Mutating a helical minibinder against 50S ribosomal protein L3 glutamine methyltransferase

The surface covered on 50S ribosomal protein L3 glutamine methyltransferase was mainly one face of a helix, carrying both arginines and hydrophobic side chains, plus a loop near the N-terminus. A 63-residue minibinder laid two helices across it. All structures and binding effects here were computed rather than measured, and they may be mistaken.

Target sequence: MLLRLPGVYPPQEDTWLLADALAAERLGRDSRVLDLCTGTGALSLRAAAIGARHVTAVDISRRAVVTTQLNAILHRHSIRVIQGDLTTPVQDQRFDVVISNPPYVPAHDDVLPTRGVERAWDAGVDGRVLLDRICTHAPRVLAESGVLLIAQSVLSGIEKTQSMLEEQGLSVEVVARAEIPFGRVLSARAALFEARGLIAPGQRTEEIVVLRAAKPSLDKEVM

Starting binder: SREREEFLAFGRAAVLIFLKLQREYERARRRGDEEGARRVDDLIDRAEEAYMLYLEAKNERFG

Predicted complex (target, then binder):
Amino acid sequence: MLLRLPGVYPPQEDTWLLADALAAERLGRDSRVLDLCTGTGALSLRAAAIGARHVTAVDISRRAVVTTQLNAILHRHSIRVIQGDLTTPVQDQRFDVVISNPPYVPAHDDVLPTRGVERAWDAGVDGRVLLDRICTHAPRVLAESGVLLIAQSVLSGIEKTQSMLEEQGLSVEVVARAEIPFGRVLSARAALFEARGLIAPGQRTEEIVVLRAAKPSLDKEVM
Amino acid sequence: SREREEFLAFGRAAVLIFLKLQREYERARRRGDEEGARRVDDLIDRAEEAYMLYLEAKNERFG
Repeated sequence: MLLRLPGVYPPQEDTWLLADALAAERLGRDSRVLDLCTGTGALSLRAAAIGARHVTAVDISRRAVVTTQLNAILHRHSIRVIQGDLTTPVQDQRFDVVISNPPYVPAHDDVLPTRGVERAWDAGVDGRVLLDRICTHAPRVLAESGVLLIAQSVLSGIEKTQSMLEEQGLSVEVVARAEIPFGRVLSARAALFEARGLIAPGQRTEEIVVLRAAKPSLDKEVM
Repeated sequence: SREREEFLAFGRAAVLIFLKLQREYERARRRGDEEGARRVDDLIDRAEEAYMLYLEAKNERFG
């Protein structure tokens, strides 16, 4: 059971797709895990339940930070929860796994909401305001052999995510996919998406992917 | 440690407070009391401000 204060994004299909990808990583007691845009803390709790003892969760929303901390207490896990902007509060630390379910929904403009539930998904005109920042900064906090697990809709351009992470020297693959029907937010914006050519006329499903970006081993970079 | 356990006991008390506030919010929403739900939401905001002081102290002492 997860406590969820009003306005905090509930775990959804994207969350569970990421949780499964996290479970496929070899996490142990000494693994250092960073959860960006933690929301309810579901992914942080999953990492702790698997056995990681060094879990850090970050969210810009105070309500998400409090919700995550309360859930950590409720589930008897030690999670370091910080209110902050993506990797900024941990920029001098290194992590074996960084996991993130960021806002990735394309919006009418690039002005991000500063409060309300929309902050959990609104990500600018192309849906990439947060994705681009994570692709730029998350690799910098990966330890040797570290991995980034990130979820997004295909609507926000998985090729751009792949190319940005590859430019950082990471090896990138799609490790999970799910096709889901439009929820309330995407249904309300379907005409906008059609007008922009993001979906085919009448399309009312989206594909969610999980990308895994790994630092290569020092001795394994042979072309 | 005993100090860590006493600190965690305060956190467990905070869980109970927030669970009660969440239930009050949901009750107001179920009965269509938008003004009541807004008032409880404001109380949650105030409780969060106080809770952040506890979280800050906890992070300083125990990481």

The first trial, I44E, scored far below the starting design, which remained the current lead. Ile44, on the binder's second helix, had nestled against the target's Leu5, Pro6 and Arg63, whereas glutamate kept only Pro6. A nearby arginine makes an acid look attractive, but this one probably paid for putting a charge among nonpolar groups.

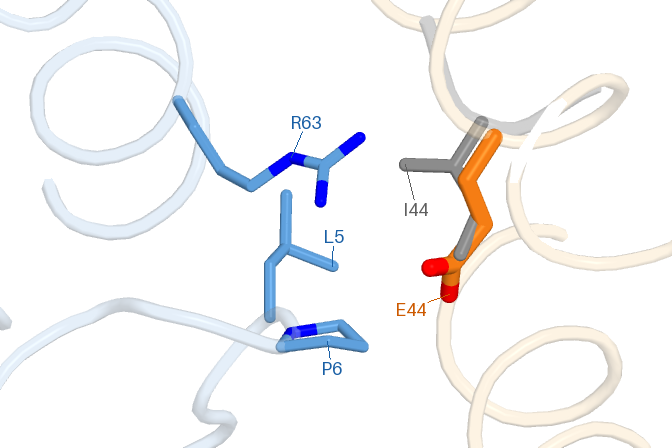
I44E beside target Leu5, Pro6 and Arg63, with the old side chain in gray, the new one in orange and target residues in blue. Here and below, any dashes link polar atoms that lie close in one sampled model; only those that persist from model to model count as bonds in the text.

L19R left predicted affinity about the same. On the binder's first helix, Arg19 rested against the target's Leu3 as leucine had, presumably using the hydrocarbon part of its long side chain. The mutation was not kept.

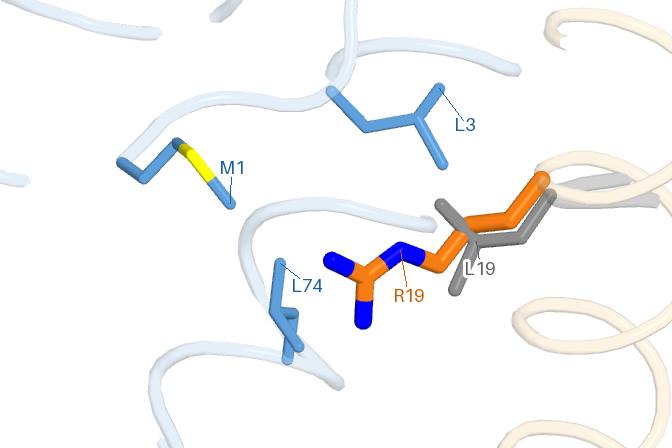
L19R with target Met1, Leu3 and Leu74.

M52P was predicted to diminish binding greatly. The binder's Met52 had lain across the target's Arg62, Val65 and Val66, and proline made no lasting contact. Lacking a backbone NH, proline may also have distorted the second helix.

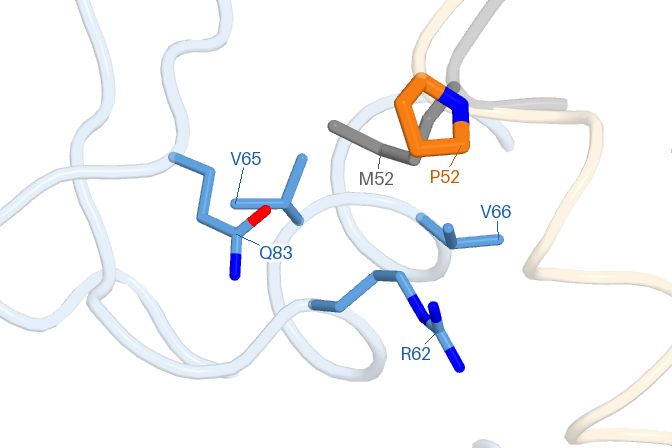
M52P with target Arg62, Val65, Val66 and Gln83.

G11A+Y51F scored below the current lead. Ala11, on the binder's first helix, pressed against the target's Ile73, which glycine had only grazed. On the second helix, Phe51 kept tyrosine's contacts with target Val66, Gln69 and Leu70. These contacts did not explain the drop, and the trial could not separate the two mutations.

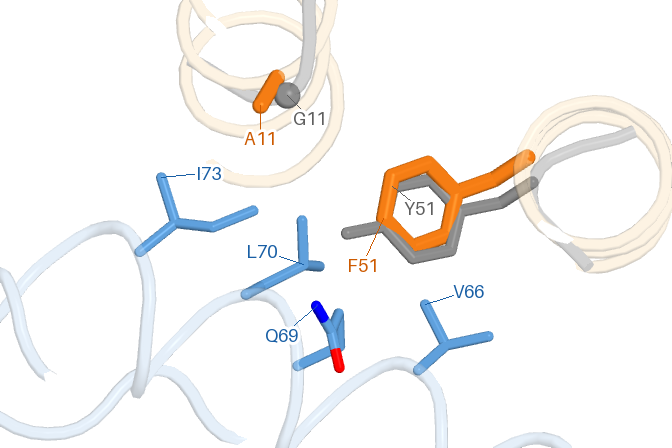
G11A+Y51F with target Val66, Gln69, Leu70 and Ile73.

With A14V+Y25T, both on the first helix, predicted affinity was much lower. The binder's Val14 met the target's Leu70 more fully than alanine had, but Thr25 lost tyrosine's hold on target Pro6. Binder Val15 and Asp41 also parted from target Ile73 and Arg63, respectively. Both new residues are beta-branched and less suited to helices, so either may have shifted the fit.

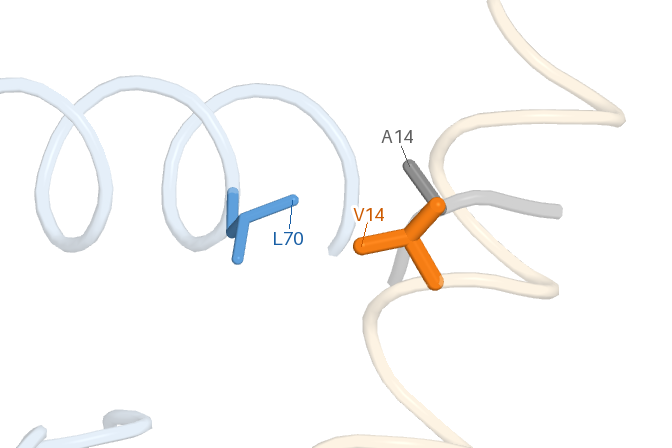
A14V beside target Leu70.

L19E scored level with the current lead and was not carried forward. The binder's Glu19 merely brushed the target's Leu3 and Leu74, giving up leucine's closer contact with Leu3. Since either charge was tolerated here, that contact probably mattered little.

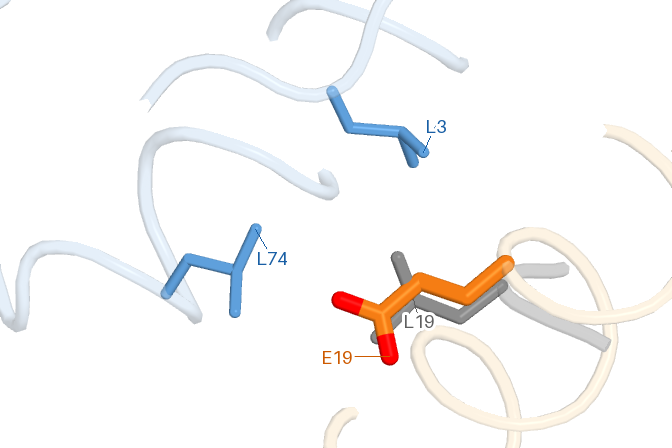
L19E with target Leu3 and Leu74.

I44H+L55M was predicted to diminish binding sharply. The binder's His44 still touched target Leu5 and Pro6 but no longer Arg63. Farther along the second helix, Met55 lost leucine's contact with target Gln69. Together with I44E, this suggested that position 44 preferred an aliphatic side chain, although L55M could have contributed.

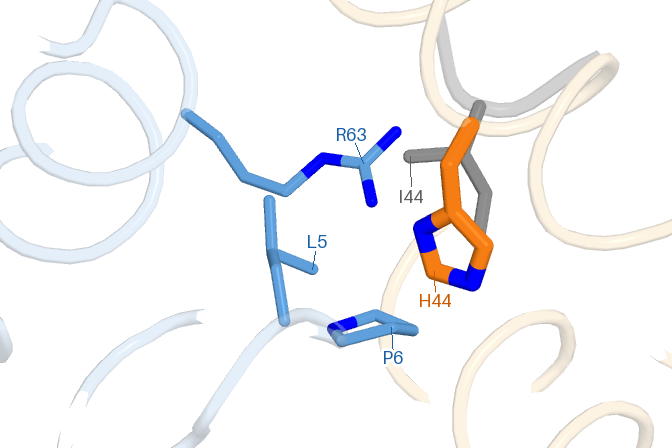
I44H with target Leu5, Pro6 and Arg63.

Predicted affinity was essentially unchanged by Y51L, so tyrosine stayed. The binder's Leu51 held on to target Val66 and Leu70 but let go of Gln69. Meanwhile binder Tyr54 reached target Gln69 and Ile73, and binder Leu55 reached target Val81, perhaps compensating. An aromatic ring at position 51 appeared dispensable.

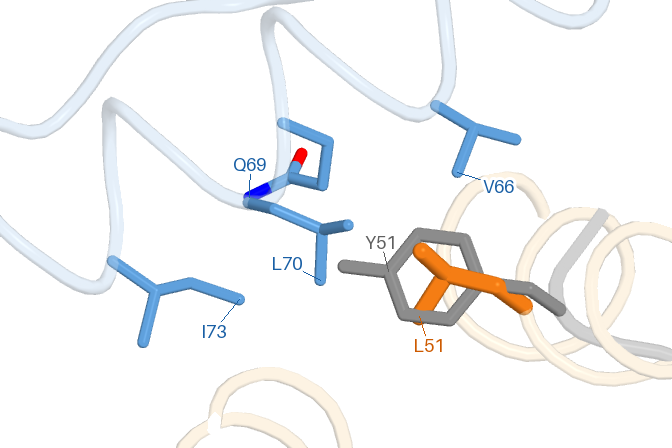
Y51L with target Val66, Gln69, Leu70 and Ile73.

E48L+E49A scored far below the current lead. On the binder's second helix, Glu48 had formed salt bridges with target Arg62 and Arg63, and Glu49 with Arg62. Leu48 still leaned on target Arg63 and Val66, and Ala49 hardly reached Arg62. Binder Asp45 lost its bridge to Arg62 as well. Stripping so much negative charge from beside the arginines was the likely cause, though neither mutation was tested alone.

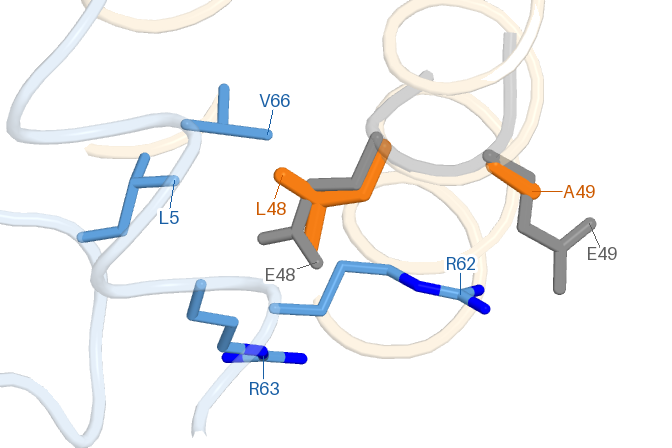
E48L+E49A with target Leu5, Arg62, Arg63 and Val66.

For F18V+Y51L, predicted affinity was far lower. Phe18, on the binder's first helix, had spanned target Leu5, Val66 and Leu70, and the smaller valine fell short of Val66. Binder Leu51 again gave up target Gln69. Because Y51L alone had been neutral, F18V probably caused most of the loss, perhaps by leaving a gap in the middle of the interface.

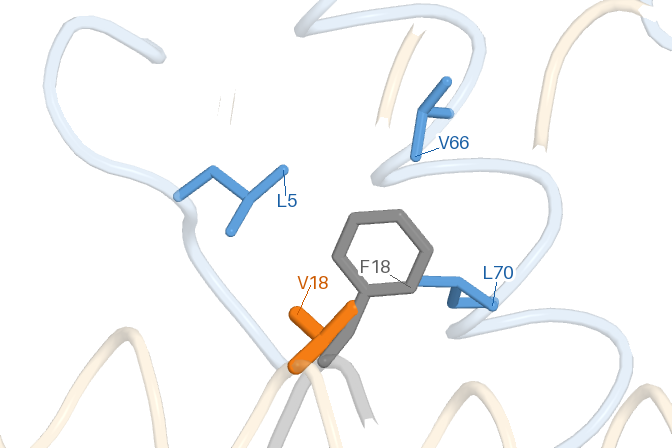
F18V with target Leu5, Val66 and Leu70.

Y25R+Y51H was predicted to diminish binding. The binder's Arg25 still met target Pro6, but His51 lost target Leu70, which tyrosine, phenylalanine and leucine had all reached. Binder Asp41 also lost its bonds to target Arg63, and binder Ile44 left Pro6. Poorer cover of the nonpolar surface was a plausible reason, with either mutation possibly responsible.

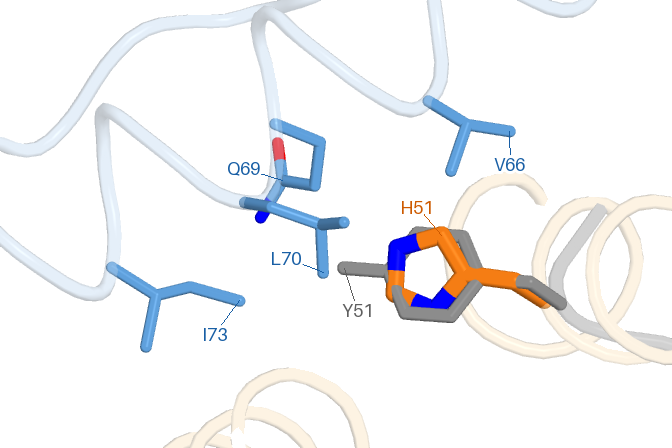
Y51H with target Val66, Gln69, Leu70 and Ile73.

D45H made no appreciable difference to predicted binding and was dropped. The binder's Asp45 had formed salt bridges with target Arg62 and Arg63, while histidine offered a hydrogen bond to Arg62. The binder's remaining acids probably sufficed to satisfy the arginines.

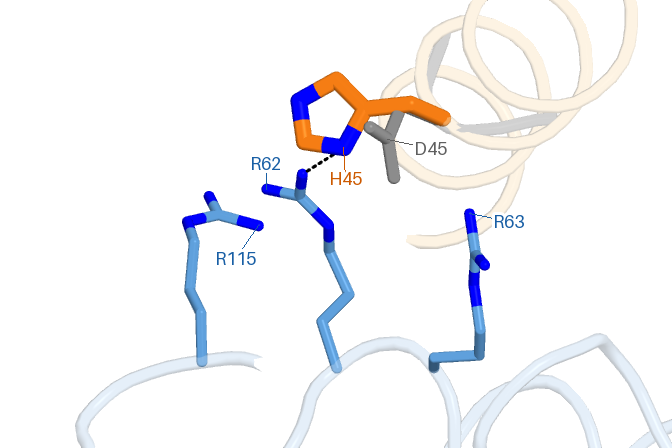
D45H with target Arg62, Arg63 and Arg115.

K58L scored above the starting design and became the current lead. Near the end of the binder's second helix, lysine and leucine both only skimmed the target's Gln69, so the contacts did not account for the gain. Removing a positive charge from a binder facing a basic surface might have helped.

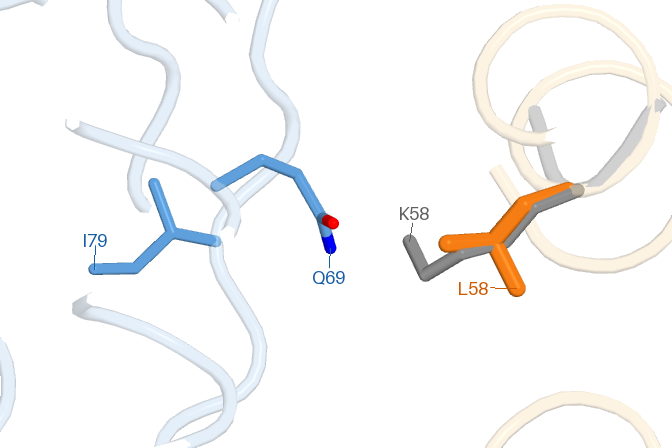
K58L with target Gln69 and Ile79.

Added on top of K58L, Q22V+Y51F was predicted to boost binding, and both mutations joined the current lead. On the binder's first helix, Gln22 had hydrogen-bonded to the backbone of target Arg4, whereas Val22 settled against target Leu5, which binder Glu48 now touched too. Binder Phe51 lost tyrosine's hydrogen bond to target Gln69 but stayed against Val66, Gln69 and Leu70. Better burial of Leu5 may have outweighed the lost hydrogen bonds, though neither mutation was isolated.

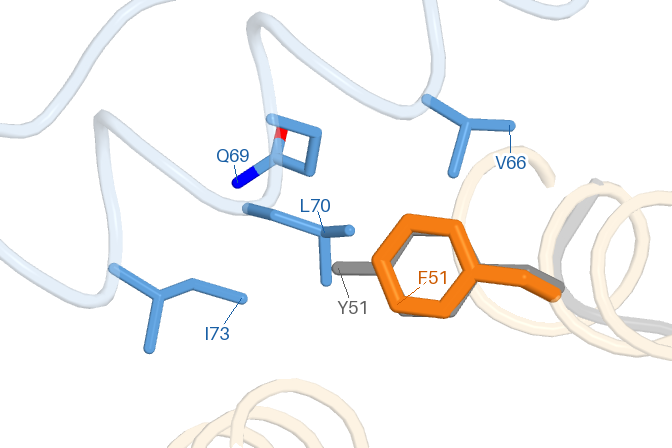
Y51F with target Val66, Gln69, Leu70 and Ile73.

D41Q scored about even with the current lead and was not adopted. On the binder's second helix, Asp41's salt bridge with target Arg63 became a hydrogen bond from glutamine, apparently an adequate substitute.

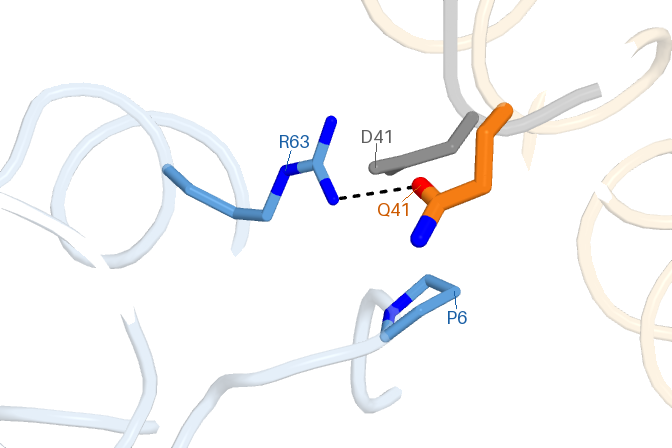
D41Q with target Pro6 and Arg63.

R12L+A14H left predicted affinity roughly where it was, and the current lead stood. On the binder's first helix, Arg12 had been close to the like-charged target Arg76, while Leu12 contacted target Ile73, as binder Phe51 now did. Binder His14, like alanine, scarcely touched target Leu70. The contacts looked improved and did not explain the flat result, though the two mutations might have offset each other.

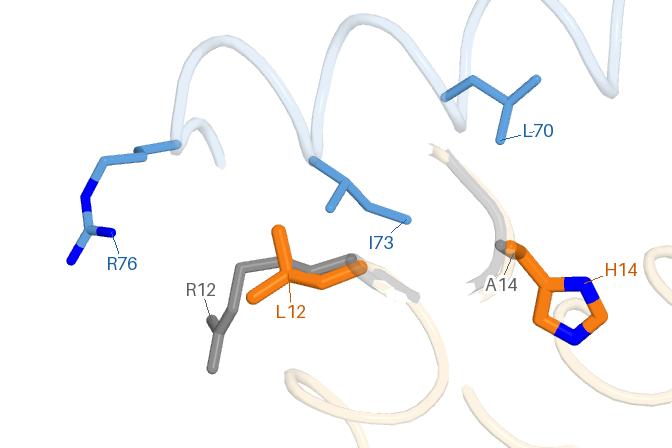
R12L+A14H with target Leu70, Ile73 and Arg76.

The best design overall was Q22V+Y51F+K58L. It scored far above the start, and its interface was predicted with confidence.

Final binder: SREREEFLAFGRAAVLIFLKLVREYERARRRGDEEGARRVDDLIDRAEEAFMLYLEALNERFG

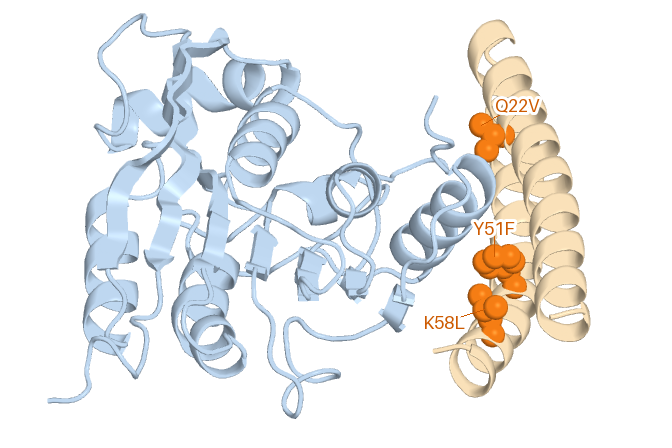
The final complex, with the target in pale blue, the binder in pale orange and the side chains changed by Q22V+Y51F+K58L as orange spheres.

The predictions favored a hydrophobic center over the target's Leu5, Pro6, Val66 and Leu70. On the binder, that meant a large ring at Phe18, an aliphatic Ile44, Met52 across the target helix, and an aromatic or leucine side chain at position 51. Val15, Val22 and Tyr25 extended this patch, and leucine was preferred to lysine at position 58.

They also favored acids facing the target's Arg62 and Arg63, particularly the binder's Glu48 and Glu49 taken together. Binder positions 41 and 45 each accepted a hydrogen-bonding replacement, and position 19 accepted either charge. The changes to avoid were an acid at 44, proline at 52 and losing both glutamates. Evidence from paired mutations also argued against shrinking Phe18 and, less certainly, against replacing Tyr25.